Side-chain substitutions in a minibinder against methylated-DNA–[protein]-cysteine S-methyltransferase

This site on methylated-DNA–[protein]-cysteine S-methyltransferase places a tryptophan among polar and positively charged neighbours. A binder has to cover a large, mostly hydrophobic ring while accommodating groups that need water or a polar partner.

The target sequence is: MPTEFTKKVLMLIKNIPKGKVSTYGRIAKLAGNPKAARQVSWILHSSSKKYNLPWHRVINSRGEISIKSVESKELQKRLLENEMIEINSEFKIDLNKYHWDLQSIEEINTNKKGR

The starting binder, 63 residues long, is: MEEFEKLARKYSKFIDIDDSILERGLEAFENMTGGKELSDEELEEIFIEAMYKVFAEVDDEEQ

Predicted starting complex, target first:
């Protein structure tokens, strides 16, 4: 049975819009534990296949793709580019342009209009 | 032990798993498996839970 924190993390990640990104730290904060960025990373990368998560939409707070393997970095870059997100040769993304501007987890239900 | 190392290599593609995290994860993993004969799927589920506990401890320690 996943914890309430894990449930919130999964719900947040599932709802990141196409063409937008979020960060491990932002998701941790929105899920109720701002210190838990590593837990968010682990949940994301251990559970993405099981829950069909848009894992490619999560990056670090510096705007960087931080997955370790080069193969996985290139895959994440390609997936984001398919969503028209600009990524430079150093795997950096302009967070000011592409971040998901969600103020609280409760906004997910009110923000689903027109989907 | 060998199963733990295979799983650790699988996930190290995505997240940094240093020696300290590996050592703590192995201890938790062995305690949770208890020497039982388990399927590959059950072992992976236990690995994920064990590693979650370790990362939660690390996050608490780093303040």
């Amino acid at each position: 049975m996943p914890t309430e924190f894990t449930k919130k993390v999964l719900m947040l990640i599932k709802n990141i819009p196409k063409g937008k990104v979020s960060t491990y730290g932002r998701i941790a904060k929105l899920a109720g534990n701002p210190k838990a960025a590593r837990q968010v990373s682990w949940i994301l990368h251990s559970s993405s296949k099981k829950y069909n998560l848009p894992w490619h939409r999560v990056i670090n707070s510096r705007g960087e793709i931080s997955i370790k393997s080069v193969e996985s970095k290139e895959l994440q870059k390609r997936l984001l580019e398919n969503e028209m997100i600009e990524i430079n040769s150093e795997f950096k993304i302009d967070l000011n342009k592409y971040h998901w501007d969600l103020q609280s987890i409760e906004e997910i239900n009110t923000n689903k209009k027109g989907r | 032990m060998e199963e733990f190392e295979k799983l650790a290599r699988k996930y190290s593609k995505f997240i940094d798993i240093d020696d300290s995290i590996l050592e703590r994860g192995l201890e938790a993993f062995e305690n949770m498996t208890g020497g039982k004969e388990l399927s590959d799927e059950e072992l992976e589920e236990i690995f994920i839970e064990a590693m979650y506990k370790v990362f939660a401890e690390v996050d608490d320690e780093e303040q």

All structures and binding outcomes here come from computation, with nothing measured at the bench. Each candidate carries substitutions in the binder and is compared with the parent, the best design so far. Residues belong to the binder unless identified as the target's.

The first candidate changes methionine 51 to tryptophan and is far less likely to bind, by the model. Met51, in the third helix, rests against target Trp42. With tryptophan there, the binder has no reliable placement, perhaps because a rigid double ring cannot fit the space a flexible chain fills.

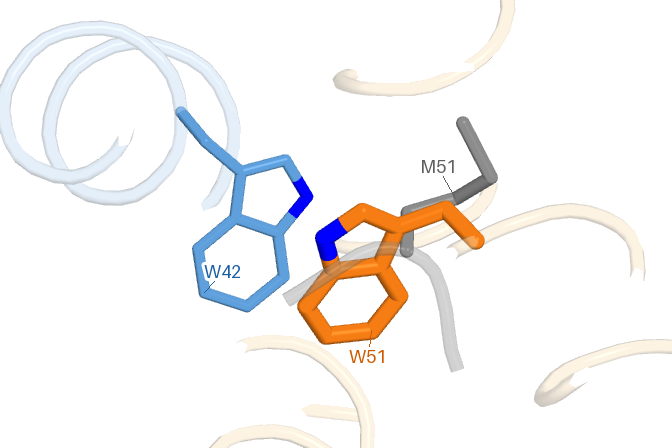
Methionine 51 to tryptophan beside target Trp42, with the old side chain gray, the new one orange and the target blue. Throughout, dashed lines are the polar contacts of just the one model drawn; only those that persist from model to model count as bonds in the text.

Changing isoleucine 15 to methionine gives a better predicted binder. Both side chains reach from a loop to target Ser41 and Trp42. Elsewhere, Asp16 gains packing against target Lys68, while Val58 eases away from target Arg38. The unbranched methionine may let the loop settle more comfortably. This candidate becomes the parent.

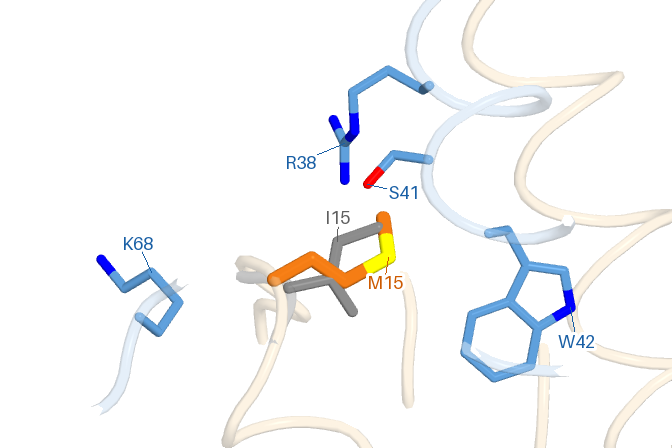
Isoleucine 15 to methionine, with target Arg38, Ser41, Trp42 and Lys68.

Leucine 7 to phenylalanine, together with phenylalanine 29 to tyrosine, leaves predicted binding about the same. These positions, in the first and second helices, make no lasting contact with the target before or after. Some packing by Asp16 and Tyr52 disappears without evident cost. Neither substitution is kept.

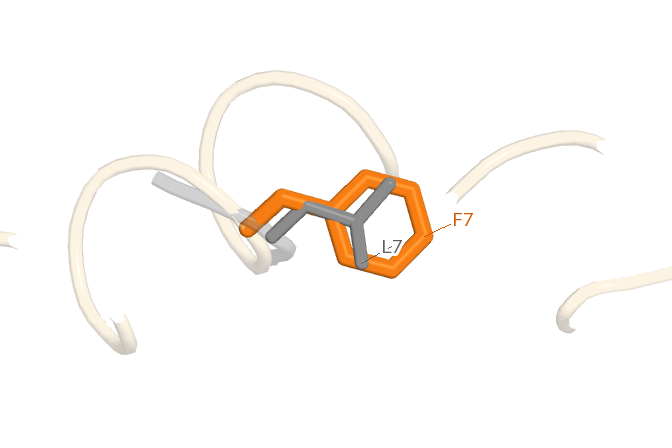
Leucine 7 to phenylalanine, with no target residue near enough to draw.

With lysine 13 to serine, the modelled interaction gets weaker. Either residue at this first-helix position hydrogen-bonds through its backbone to the backbone of target Lys68 and Ser69. However, Phe14 loses its packing with target Ile67, as does Asp16 with target Lys68. A side chain can apparently matter by positioning its neighbours, so backbone contacts do not make it freely replaceable.

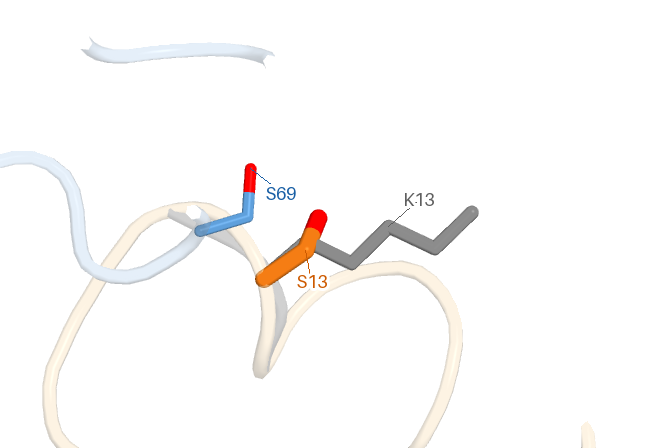
Lysine 13 to serine, beside target Ser69.

The candidate with tyrosine 11 to isoleucine is predicted to bind worse. In the first helix, isoleucine keeps tyrosine's contacts with target Trp42 and Ser46 and adds target His45. Other contacts appear, including a salt bridge from Glu44 to target Lys50, but Lys13 and Ile48 lose their backbone hydrogen bonds to the target. The binder seems to shift, and the gains may not repay those losses.

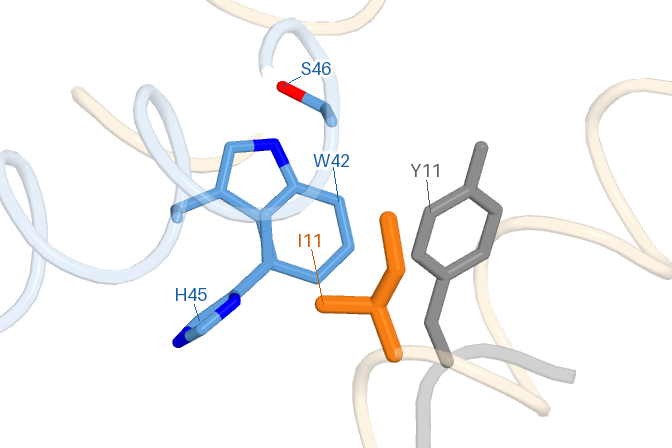
Tyrosine 11 to isoleucine, with target Trp42, His45 and Ser46.

Pairing isoleucine 17 to leucine with alanine 56 to valine strengthens the modelled interaction. Loop position 17 only grazes target Trp42 in either form. In the third helix, Val56 packs against target Gln39, which alanine hardly reaches. Filling that gap is a plausible explanation, although neither substitution is tested alone. Both join Met15 in the new parent.

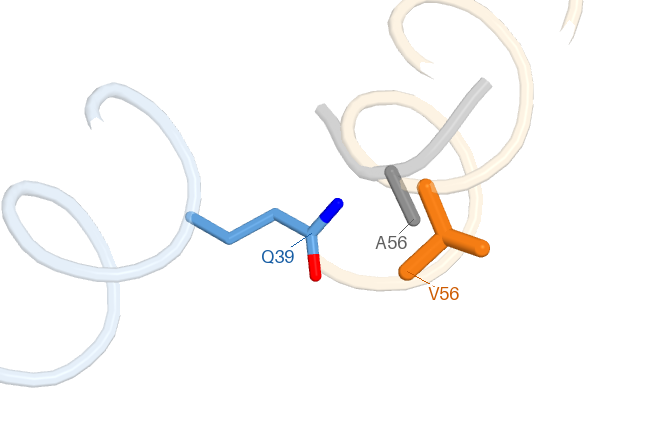
Alanine 56 to valine, beside target Gln39.

Isoleucine 48 to phenylalanine makes a much poorer predicted binder. Ile48, in the third helix, lies against target Ser46, and its backbone hydrogen-bonds to target Trp42. The model cannot place the candidate with confidence. An aromatic ring may be too bulky where the helix approaches the target so closely.

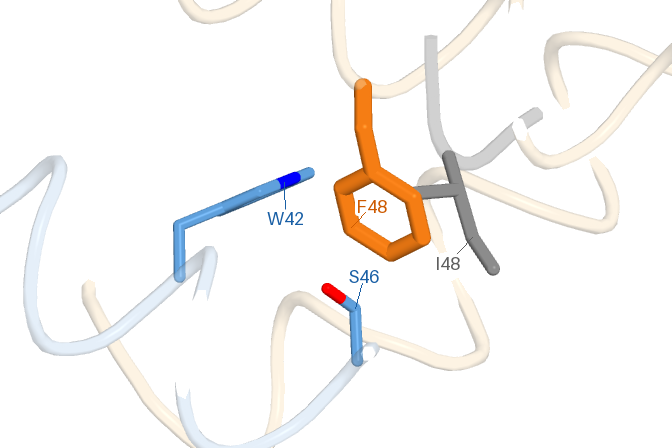
Isoleucine 48 to phenylalanine, with target Trp42 and Ser46.

Next come phenylalanine 55 to tyrosine and valine 58 to glutamate, and the pair is predicted to bind far worse. In the parent's third helix, Phe55 contacts target Arg38 and Trp42, while Val58 only brushes that arginine. Glutamate might seem a natural partner for it, yet no convincing complex emerges. Both substitutions add polarity, and this comparison cannot separate their effects.

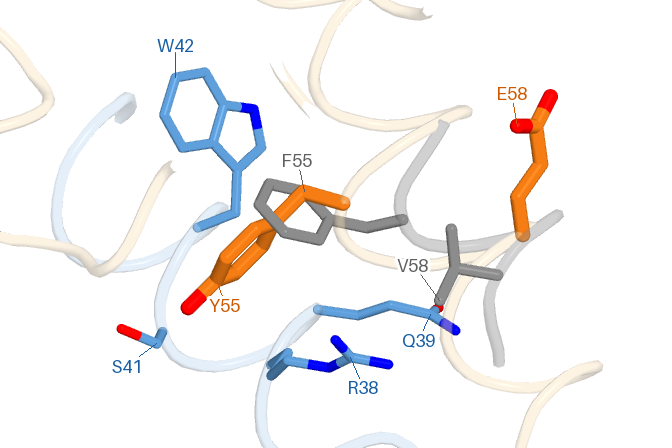
Phenylalanine 55 to tyrosine and valine 58 to glutamate, overlaid on the parent's pose near target Arg38 and Trp42.

Combining tyrosine 11 to leucine with phenylalanine 55 to methionine makes binding much less likely, by the model. The original rings reach target Trp42 from different helices, and without them the binder's position is uncertain. The replacements are still hydrophobic, which suggests that shape or aromatic character matters at one or both positions.

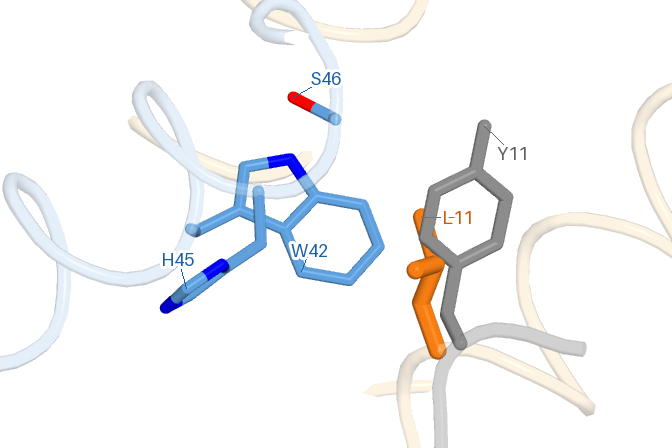
Tyrosine 11 to leucine, with target Trp42, His45 and Ser46.

Changing aspartate 59 to leucine greatly weakens the modelled interaction. From the third helix, Asp59 forms a salt bridge with target Arg38 and a hydrogen bond with target Gln39. Leucine's side chain can make neither, which probably explains why the candidate finds no dependable binding arrangement.

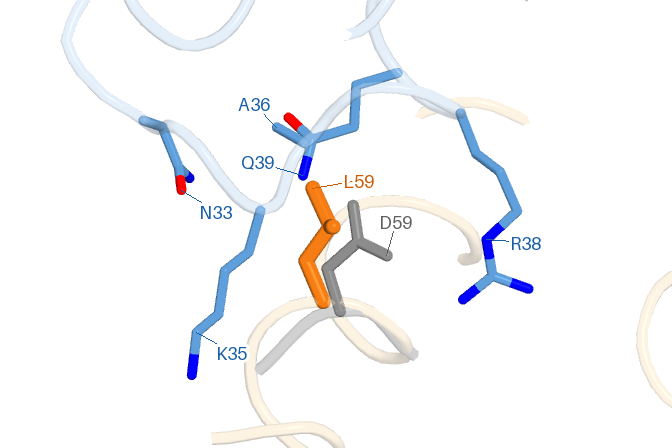
Aspartate 59 to leucine, overlaid on the parent's pose near target Ala36, Arg38 and Gln39.

A candidate carrying lysine 13 to serine and phenylalanine 55 to glutamate is a far poorer predicted binder. Its placement is too uncertain for new contacts to be read. Ser13 has already been unfavorable alone in an earlier parent. Glu55 may add to the damage by putting a charge where a ring covers target Trp42, even with target Arg38 nearby.

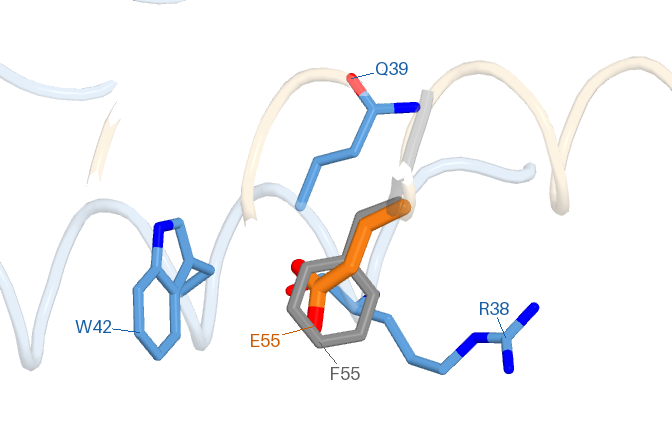
Phenylalanine 55 to glutamate, overlaid on the parent's pose with target Arg38, Gln39 and Trp42.

With leucine 17 to methionine and aspartate 59 to asparagine, the design is predicted to bind much worse. No trustworthy complex results. Leu17 is only marginally in touch with target Trp42, whereas Asp59 pairs with target Arg38. Asparagine can hydrogen-bond but lacks the charge, so a lost salt bridge would fit both this result and that for Leu59. A contribution from Met17 remains possible.

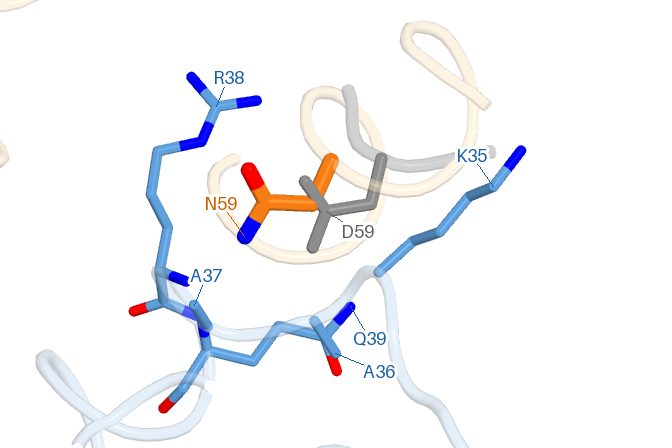
Aspartate 59 to asparagine, overlaid on the parent's pose near target Lys35, Arg38 and Gln39.

On its own, phenylalanine 55 to tyrosine leaves the modelled interaction essentially unchanged. Tyrosine keeps the ring's packing against target Arg38 and Trp42. Since the hydroxyl is tolerated, the earlier loss with Tyr55 and Glu58 points to the glutamate or to the combination. The parent retains Phe55.

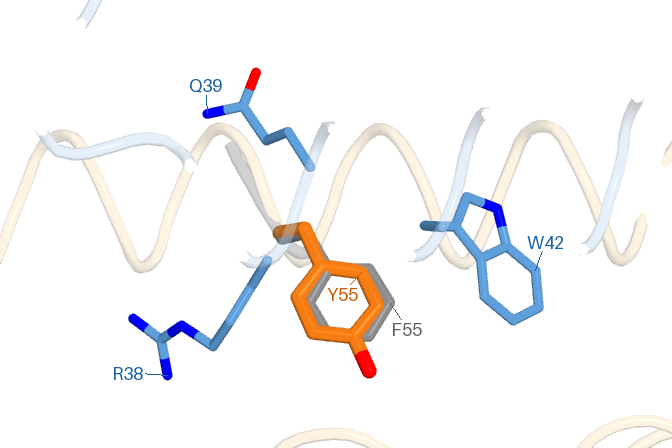
Phenylalanine 55 to tyrosine, with target Arg38, Gln39 and Trp42.

Isoleucine 48 to leucine plus tyrosine 52 to phenylalanine yields a candidate far less likely to bind, by the model. Leu48 keeps the old contacts and adds packing against target Trp42. A helical turn away, Phe52 still meets target Gln39, Trp42 and Ile43, but tyrosine's hydrogen bond to that glutamine is gone. The missing hydroxyl may be costly, though altered branching at position 48 could also matter.

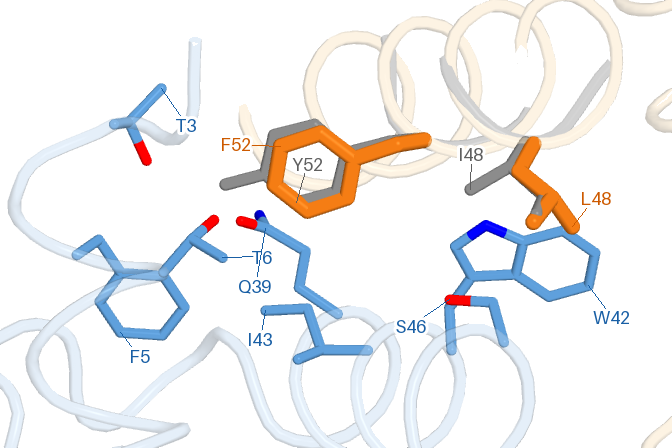
Isoleucine 48 to leucine and tyrosine 52 to phenylalanine, near target Gln39, Trp42, Ile43 and Ser46.

Lysine 13 to glutamine, alongside methionine 15 to threonine, gives a poorer predicted binder. Gln13 trades the backbone pairing with target Ser69 for other hydrogen bonds to target Ser69 and Ser72. Thr15 hydrogen-bonds to target Ser41 and touches target Arg38 and Trp42. Meanwhile, Asp59 and Glu62 lose their salt bridges to that arginine, a cost the new bonds apparently fail to cover.

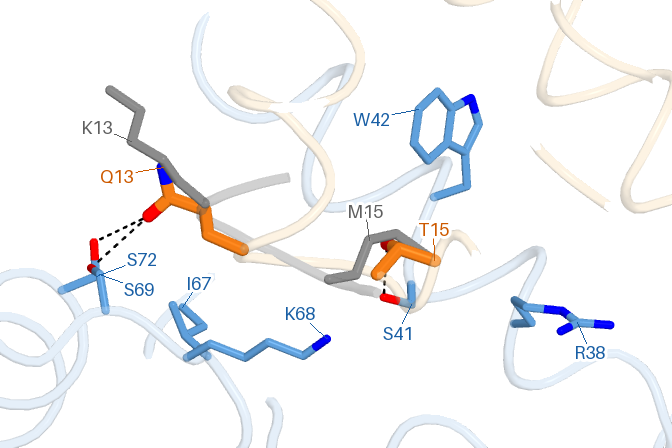
Lysine 13 to glutamine and methionine 15 to threonine, near target Arg38, Ser41, Trp42, Ser69 and Ser72.

The modelled interaction gets much weaker with phenylalanine 14 to threonine and phenylalanine 55 to tyrosine. Phe14, at the end of the first helix, lies against target His45 and Ile67 and shares a backbone hydrogen bond with target Lys68. The candidate has no well-defined placement. Because Tyr55 alone is tolerated, suspicion falls on Thr14, which may be too small and polar for this patch.

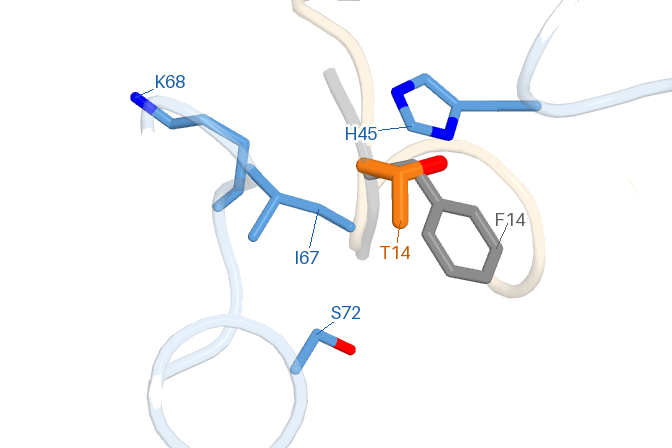
Phenylalanine 14 to threonine, overlaid on the parent's pose near target His45, Ile67 and Lys68.

Changing tyrosine 11 to serine and aspartate 16 to tryptophan produces a design predicted to bind far worse. This removes both a ring that contacts target Trp42 and Ser46 and the loop's salt bridge to target Lys68. Either loss, or the tryptophan's bulk, could explain why the model cannot settle on a complex.

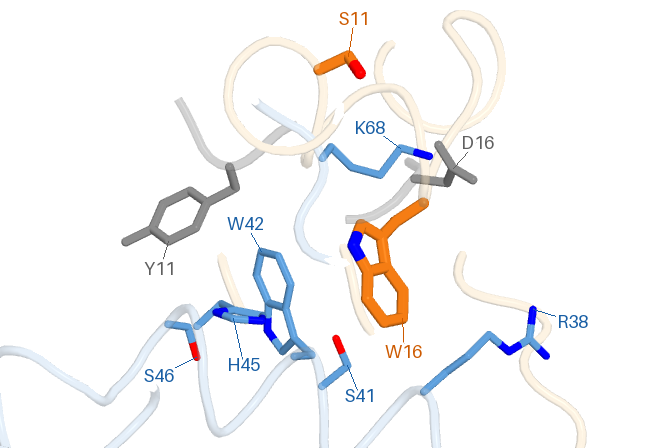
Tyrosine 11 to serine and aspartate 16 to tryptophan, overlaid on the parent's pose near target Trp42, Ser46 and Lys68.

Isoleucine 48 to threonine makes binding less likely, by the model. Threonine preserves the backbone hydrogen bond to target Trp42 and packs against that residue and target Ser46, but Phe55 loses contact with target Arg38. The local contacts do not explain the decline, though a smaller, more polar side chain might seat the helix differently.

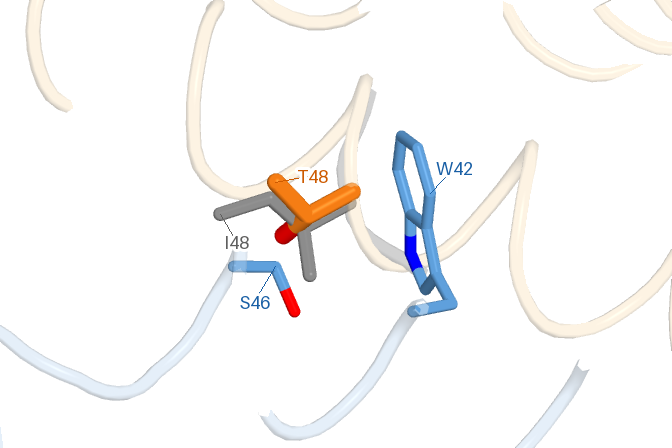
Isoleucine 48 to threonine, with target Trp42 and Ser46.

Changing phenylalanine 14 to leucine and glutamate 42 to glutamine produces a design predicted to bind better. Leu14 still contacts target His45 and Ile67, although its backbone bond to target Lys68 is lost, and Met15 now reaches target His45 too. The binder's position 42, in the third helix, has no persistent target contact in either form. Leucine may leave Met15 more room while keeping the patch covered, but removing the negative charge could also contribute. Both substitutions are kept.

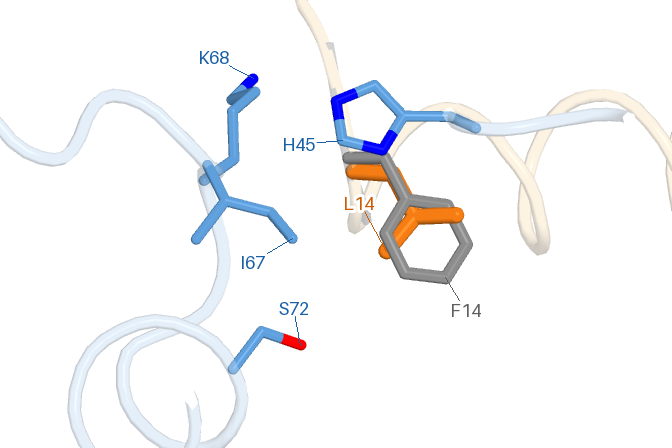
Phenylalanine 14 to leucine, with target His45, Ile67, Lys68 and Ser72.

This last candidate is the best overall, differing from the start by Leu14, Met15, Leu17, Gln42 and Val56. It is a far better predicted binder than the starting design, and its interface is modelled with confidence.

Its sequence is: MEEFEKLARKYSKLMDLDDSILERGLEAFENMTGGKELSDEQLEEIFIEAMYKVFVEVDDEEQ

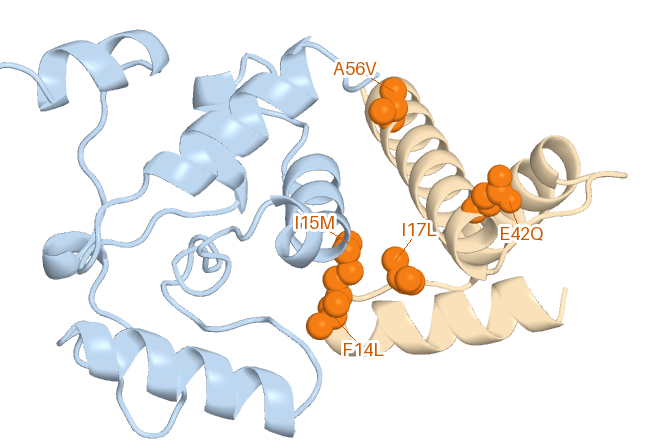
The whole final complex, with the target pale blue, the binder pale orange and side chains that differ from the start as orange spheres.

Against this target, the predictions favor a closely fitted hydrophobic enclosure for target Trp42, built from Tyr11, Met15, Leu17, Phe47, Ile48, Met51, Tyr52 and Phe55. Position 15 does best with methionine among the residues tried, position 11 with tyrosine, and position 55 accepts phenylalanine or tyrosine. Beside this cluster, leucine or phenylalanine at position 14 covers target His45 and Ile67.

Around the rim, the predictions favor matched polar partners: acidic Asp59 and Glu62 for target Arg38, Asp16 for target Lys68, and hydrogen bonds from Tyr52 and Asp59 to target Gln39, with Val56 packed alongside. Lys13 is worth keeping, with its backbone paired to target Lys68 and Ser69. The predictions argue against large rings at positions 48 and 51, threonine at 48 and removing the charge at 59. Less certainly, since the evidence comes from paired substitutions, they also discourage threonine at 14 or 15, glutamate at 55 or 58, and losing the hydroxyl at 52.